The binder, a nanobody, covered a surface of the archaeal 50S ribosomal protein L14e made up of short strands, their neighbouring loops and the C-terminal tail. This surface offered both nonpolar side chains for packing and backbone groups for hydrogen bonding.

Target sequence: MTAIETGRVCIKTRGRNAGKYCIITETIDDNYVTITGPKALNKIKTKKCNIDHLALTGKKLDIKDKATEKDVEEAIESANLTDTFKQGLKL

Starting nanobody: DVQLVESGGGVVQPGGSLRLSCVASGYNSSIPIAGWYRQAPGKEREKVAHIKSDGTTYYADSAKGRFTISRDESKNTVYLQMNSLRPEDTAAYYCRALDLYELYFYWGQGTLVTVSS

The predicted pose of the binder on its target:
Amino acid sequence: MTAIETGRVCIKTRGRNAGKYCIITETIDDNYVTITGPKALNKIKTKKCNIDHLALTGKKLDIKDKATEKDVEEAIESANLTDTFKQGLKL
Amino acid sequence: DVQLVESGGGVVQPGGSLRLSCVASGYNSSIPIAGWYRQAPGKEREKVAHIKSDGTTYYADSAKGRFTISRDESKNTVYLQMNSLRPEDTAAYYCRALDLYELYFYWGQGTLVTVSS
Repeated sequence: MTAIETGRVCIKTRGRNAGKYCIITETIDDNYVTITGPKALNKIKTKKCNIDHLALTGKKLDIKDKATEKDVEEAIESANLTDTFKQGLKL
Repeated sequence: DVQLVESGGGVVQPGGSLRLSCVASGYNSSIPIAGWYRQAPGKEREKVAHIKSDGTTYYADSAKGRFTISRDESKNTVYLQMNSLRPEDTAAYYCRALDLYELYFYWGQGTLVTVSS
């Protein structure tokens, strides 16, 4: 199954960014993580996020804690997910 | 494994109502987006409506004002309430949702709606 951890691909479920993909870059505590879109792909800047506002996916990128937005972008491209992140949820 | 199971189809007269249900099994979290499509005989499958986890909705022009999509957060269930049904609404109705494991959209097997005098 999926877990809250660095590299986890998630979907924002609340707020103005609902429907956008993001990556967990750091676990802060039981309730909060750091995420990024990254900004270059979908305008979500690196920021603190409540875990309850995330849907976890089965995809995990191989990145280190506190990876830069550039490193995250490269990992997304290597996983063939760049268009997915740019487009967001399109049914 | 994630499955979508549609139900609620049947035969109704014009002007009647039906409520379709789509149950998504294998999810432990909110479905980020799900929707209803339909395919009439000899036609291409077309979107009818979708709903996101934050409750925002979309309706095709053919559905606006007559159909309502909704969700039950506690049951991973998506509904399509269809009112003022017309013969041209006759179609197989399919649920579609995102597979969170593989990040692709998948279909249910469909439920048949027939609107006739």

All structures and binding outcomes here were computed predictions, not measurements. Residues are numbered sequentially along each chain, without an antibody numbering scheme.

At the start, the target's terminal Leu91 was surrounded by binder Ile33, Tyr37, Lys47, His50, Arg96 and Phe105. Among the binder's variable loops, CDR1 also touched target Ile11, CDR2 touched target Thr13, and CDR3 lay along target Tyr21 and Thr57 to Lys59. Each candidate was made from, and compared with, the best design so far, called the template.

The first candidate, I33F in CDR1, was expected to be a much weaker binder. Ile33 had rested against target Leu89 and Leu91, and with phenylalanine there the nanobody could not be placed reliably. The contacts did not reveal why.

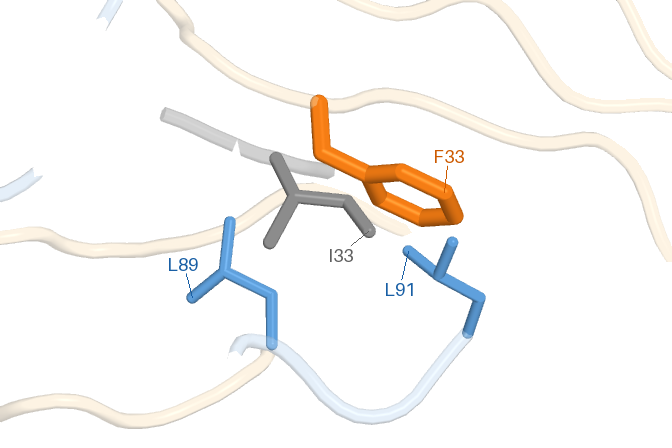
I33F beside target Leu89 and Leu91, with the old side chain gray, the new one orange and target residues blue. Here and below, any dashes link polar atoms that lie close in one sampled model; the discussion ignores those that don't recur across predictions.

With S30T+I33L+S53E+R96G, the modelled interaction became far weaker, and no dependable arrangement emerged. Binder Ile33 and Arg96 had touched the target's tail, and Ser53 had touched target Thr13. Removing the arginine side chain may have hurt, but its effect was not isolated.

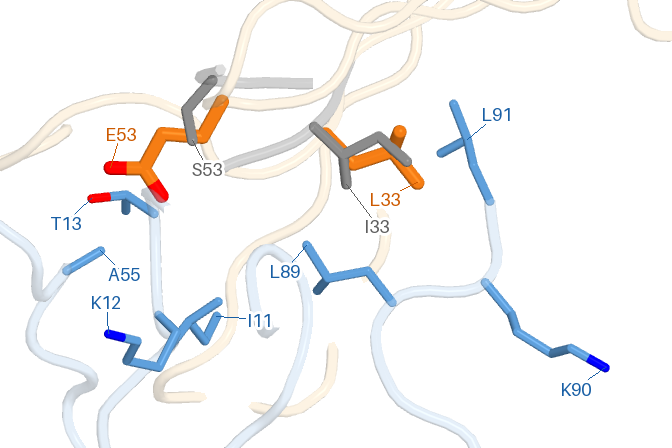
I33L and S53E laid onto the template's pose, near target Ile11, Thr13, Leu89 and Leu91.

S29A+K52F+S53N+L100F was expected to be a much stronger binder. In CDR2, Lys52 had made no lasting contact, whereas Phe52 lay against target Ile11 and Thr13, and position 53 moved from target Thr13 to Ala55. In CDR3, Phe100 kept the leucine's contact with target Thr57 and its backbone hydrogen bond to Gly58, while adding packing against Thr2 and Gly58. Binder position 29 stayed out of contact.

The nanobody also shifted, forming hydrogen bonds from its Asp54 to target Thr13 and from its Arg96 to the backbone of target Lys90, while its Pro32, Arg96 and Phe105 lost some packing. The two rings plausibly covered more nonpolar surface, although no single change could be credited. This candidate became the template.

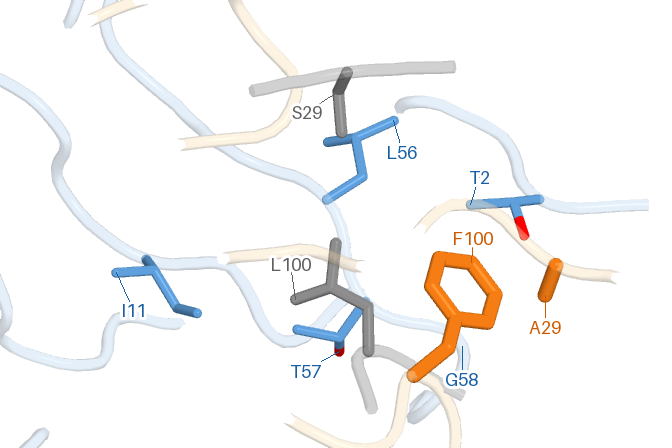
L100F and S29A, with target Thr2, Ile11, Thr57 and Gly58.

Y58E was predicted to be harmless but brought no gain, so it was not kept. Neither side chain at this CDR2 position made steady contact with the target, which probably explained the tolerance of a new charge.

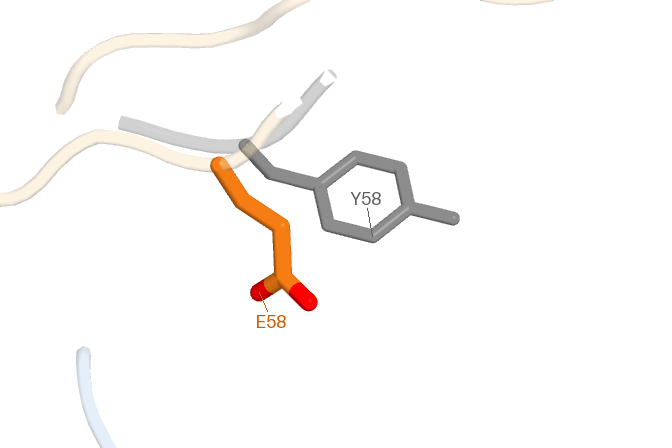
Y58E, with no target residue close enough to be drawn.

F52L was predicted to be very harmful. Leucine still touched target Thr13 but no longer reached Ile11. Since both side chains are hydrophobic, the ring's reach and flat shape seemed to matter.

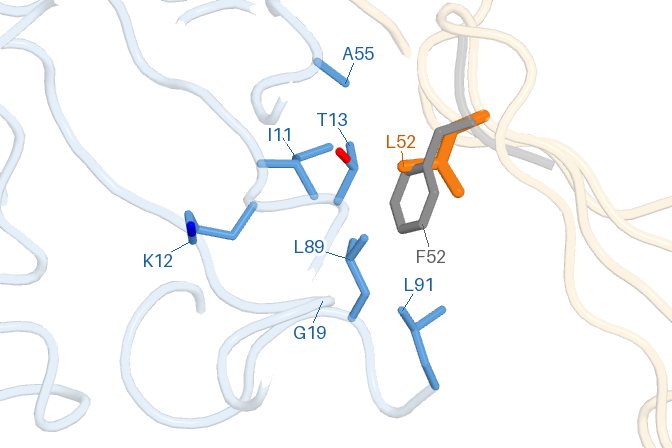
F52L among target Ile11, Lys12, Thr13 and Ala55.

I33F+F52N+N53F+L98I made the modelled interaction much weaker and left its geometry uncertain. It replaced the ring over target Ile11 with a small amide, put bulk where the binder had met target Ala55, and altered binder residues that had leaned on target Leu89. Any of these could have contributed.

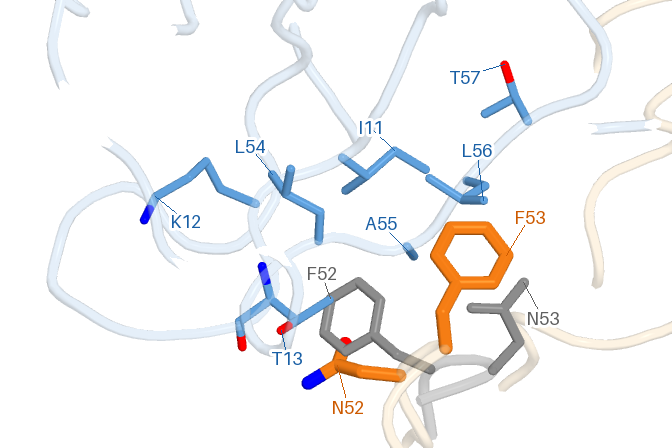
N53F and F52N laid onto the template's pose, near target Ile11, Thr13 and Ala55.

D54N, in CDR2, was predicted to be helpful. Asparagine preserved the aspartate's hydrogen bond and packing with target Thr13, and added contact with target Leu54 and hydrogen bonds to the backbone of Asp52 and Leu54. An amide can donate hydrogen bonds to backbone carbonyls, which a charged carboxylate cannot, and this was the likely advantage. Elsewhere, binder Thr56 bonded to target Thr13 and binder Pro32 met target Thr57, while binder Ile33 and Arg96 gave up contacts with the tail. The change was carried into the template.

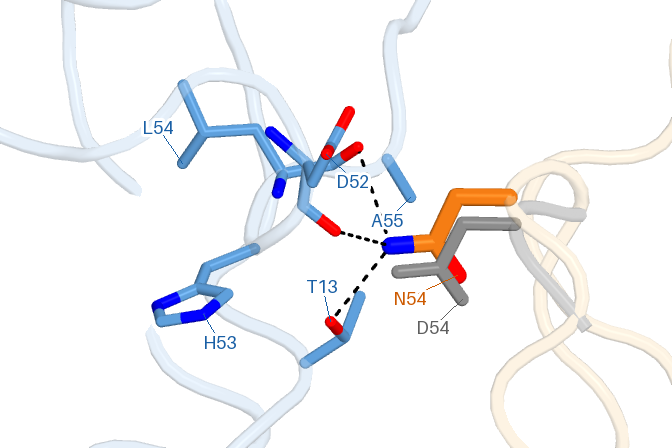
D54N beside target Thr13, Asp52 and Leu54.

After P32V, the modelled interaction was about the same. Valine, another small nonpolar residue, took over this CDR1 contact with target Thr57, and binder Leu103 picked up target Lys59. The template retained proline.

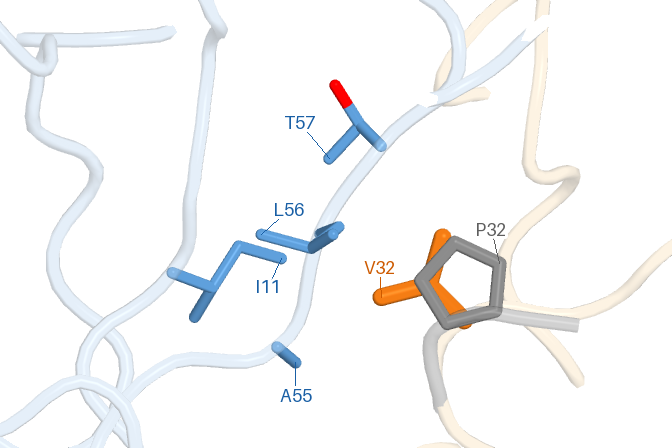
P32V near target Ile11, Ala55, Leu56 and Thr57.

P32E+N53I+N54L+F100D was expected to be a far weaker binder, and it yielded no trustworthy complex. In the template, Asn53 bonded to the backbone of target Leu56, alongside the bonds made by Asn54. Aliphatic side chains could not reproduce these, and the new acids put charge where nonpolar residues had packed against target Thr57.

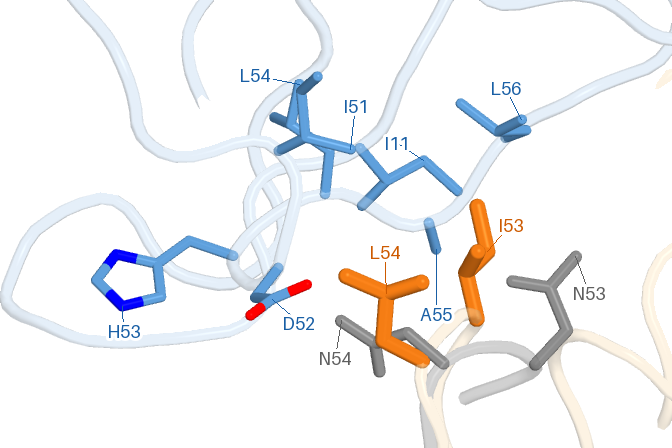
N54L and N53I laid onto the template's pose, along target Asp52 to Leu56.

F52G+N53S+F100W+Y101S was predicted to be strongly harmful. Gly52 lost the ring's contacts, Ser53 only grazed target Ala55 and Leu56, and Ser101 lacked the tyrosine's backbone hydrogen bond to target Lys59. Trp100 held on to target Thr57 and Gly58 but missed Thr2. The cost was probably shared between CDR2 and CDR3.

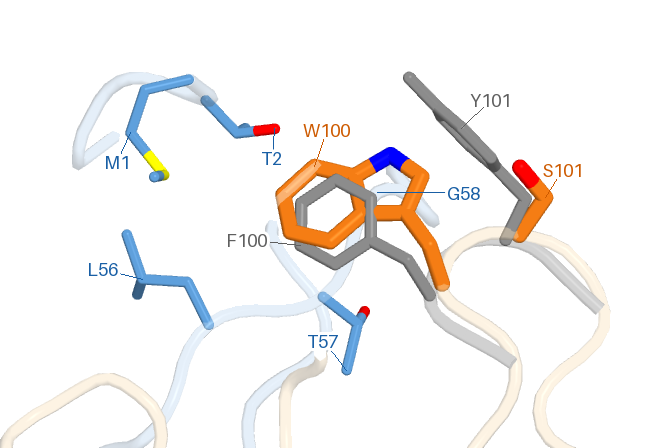
F100W and Y101S, with target Thr2, Thr57 and Gly58.

I33F, made on the current template, was predicted to be harmless. Phe33 touched target Leu91 as well as Leu89, and at target Lys59 a salt bridge from binder Glu102 replaced the bond from binder Tyr101. The change was not adopted, but its contrast with the first candidate suggested that tolerance of a ring here depended on the rest of the interface.

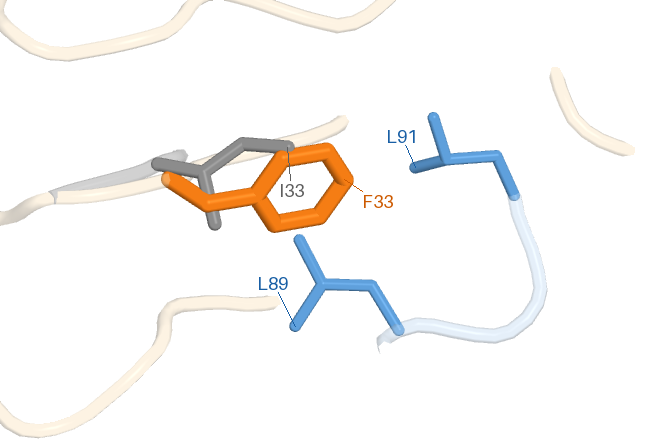
I33F next to target Leu89 and Leu91.

The modelled interaction got much weaker with N54M+T56H+L98Y+Y101T. The nanobody shifted and found new hydrogen bonds, from its His56 to target Arg14 and from its Tyr98 to target Tyr21. However, Met54 made none of the asparagine's bonds, Thr101 lost steady contact, and binder Ile33, Lys47 and His50 lost packing on the tail. The gains apparently did not offset the losses.

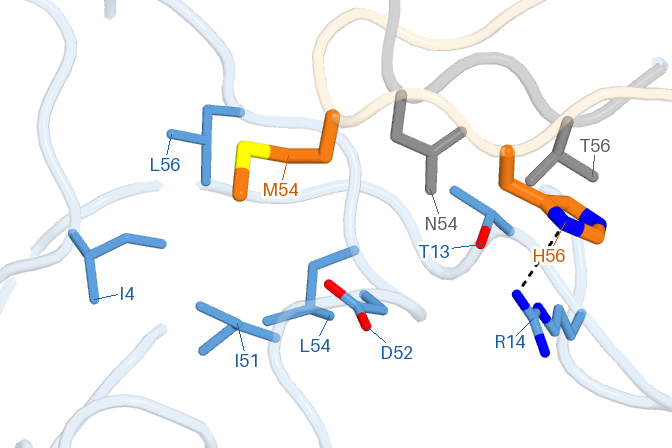
N54M and T56H near target Thr13, Arg14, Ile51 and Leu56.

For N54F+T56L+F100T+L103T, the prediction was a much weaker binder. Phe54 and Leu56 still touched target Thr13, but their side chains could not form hydrogen bonds. In CDR3, Thr100 kept the backbone bond to target Gly58, yet neither threonine covered target Thr2, Tyr21 or Thr57. Polar and nonpolar side chains appeared to have been swapped against the surface's preferences.

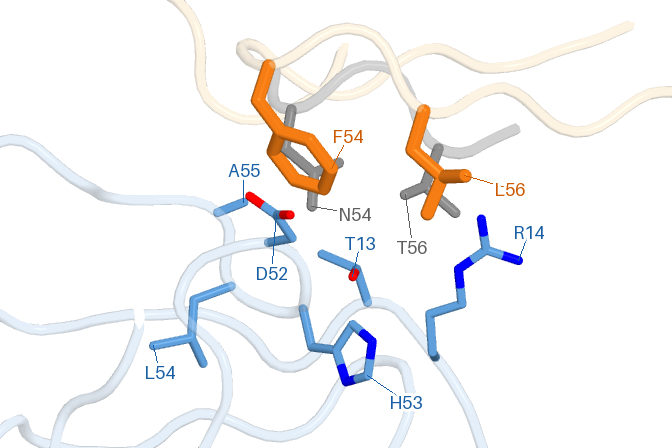
N54F and T56L beside target Thr13, Arg14, Asp52 and Leu54.

P32W+N53I+N54T+F105V was predicted to be very harmful, and the binding mode could not be established. Both CDR2 amides were gone, a bulky ring replaced the proline beside target Thr57, and a side chain against target Leu89 shrank. Their effects could not be separated.

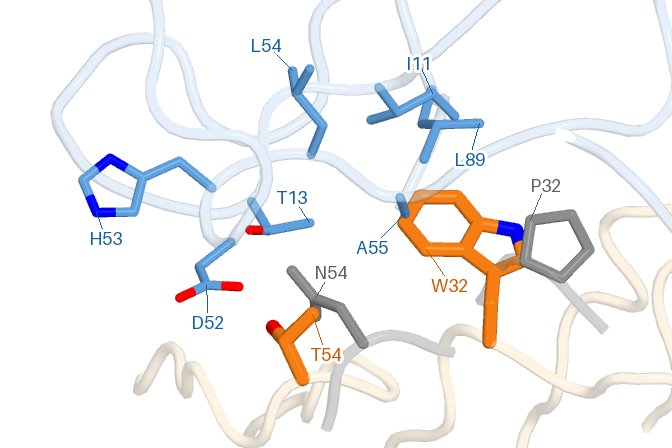
N54T and P32W, with target Ile11, Thr13, Asp52 and Leu54.

F52L, now in the presence of Asn54, made the modelled interaction far weaker. Phe52 had spanned target Ile11, Thr13 and Ala55, whereas leucine reached only Ala55, and binder Thr56 lost its bond to target Thr13. Leucine had thus fallen short of target Ile11 on two templates, supporting a specific role for the ring.

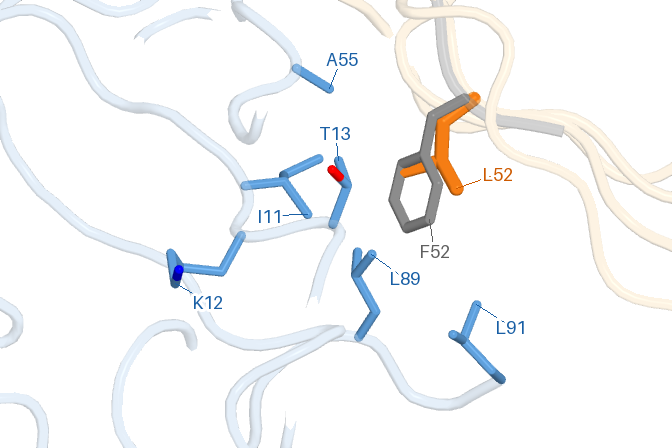
F52L near target Ile11, Thr13 and Ala55.

I33L+F52Y+N53Q+L103R was expected to be a much weaker binder. Tyr52 and Gln53 preserved their predecessors' contacts, but Leu33 only brushed the tail. Arg103 left target Tyr21 and Thr57 for Leu81 and the backbone of Ala79 and Asn80, while binder Phe100 and Tyr101 also lost contacts. Disturbed CDR3 packing was one plausible cause.

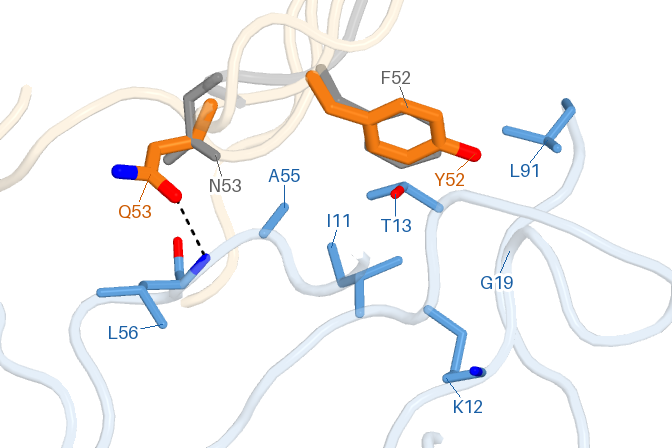
F52Y and N53Q among target Ile11, Thr13, Ala55 and Leu56.

I33G+F52H+N54F+T56A was predicted to be highly harmful, with no reliable placement on the target. It removed a side chain that had met target Leu89, made the ring at binder position 52 smaller and more polar, and eliminated the groups that had bonded to target Thr13. These losses may have compounded.

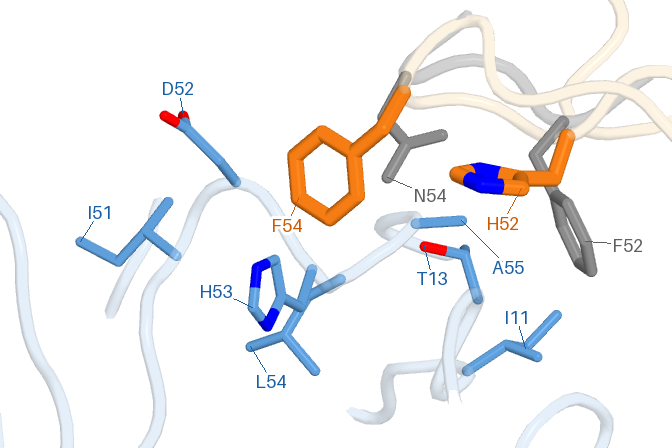
N54F and F52H laid onto the template's pose, near target Ile11, Thr13, Asp52 and Leu54.

The best design overall carried S29A+K52F+S53N+D54N+L100F. Its interface was modelled with confidence, and it was expected to be a much stronger binder than the starting nanobody.

Final sequence: DVQLVESGGGVVQPGGSLRLSCVASGYNASIPIAGWYRQAPGKEREKVAHIFNNGTTYYADSAKGRFTISRDESKNTVYLQMNSLRPEDTAAYYCRALDFYELYFYWGQGTLVTVSS

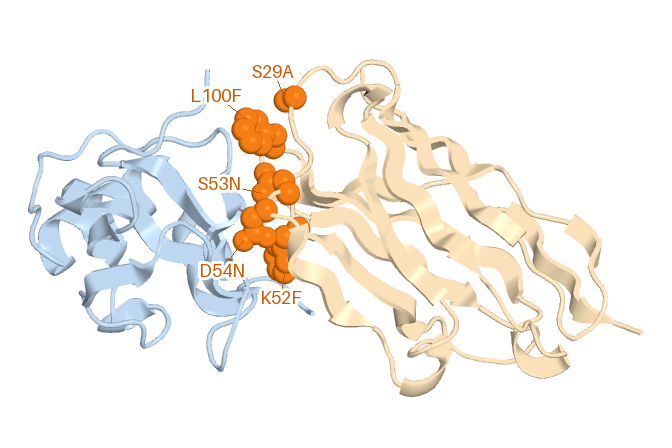
The whole final complex, with the target pale blue, the binder pale orange and side chains that differ from the start as orange spheres.

Against this target, the predictions favored a CDR2 that combined aromatic packing with neutral hydrogen bonding. The clearest evidence, from single changes, supported binder Phe52 over target Ile11, Thr13 and Ala55, and binder Asn54 against the backbone of target Asp52 and Leu54. Combined changes gave less direct support for polar Asn53 and Thr56, and for hydrophobic Phe100 and Leu103 around target Thr57. Binder Ile33, Leu98 and Phe105 supplied nonpolar packing for target Leu89, while binder Lys47 and His50 held target Leu91.

Binder positions 32 and 58 tolerated the single changes tried, and position 33 accepted a ring in only one context. The predictions argued against shrinking Phe52, trading the CDR2 hydrogen bonds for hydrophobic bulk, and placing small polar or charged side chains at binder positions 100 and 103.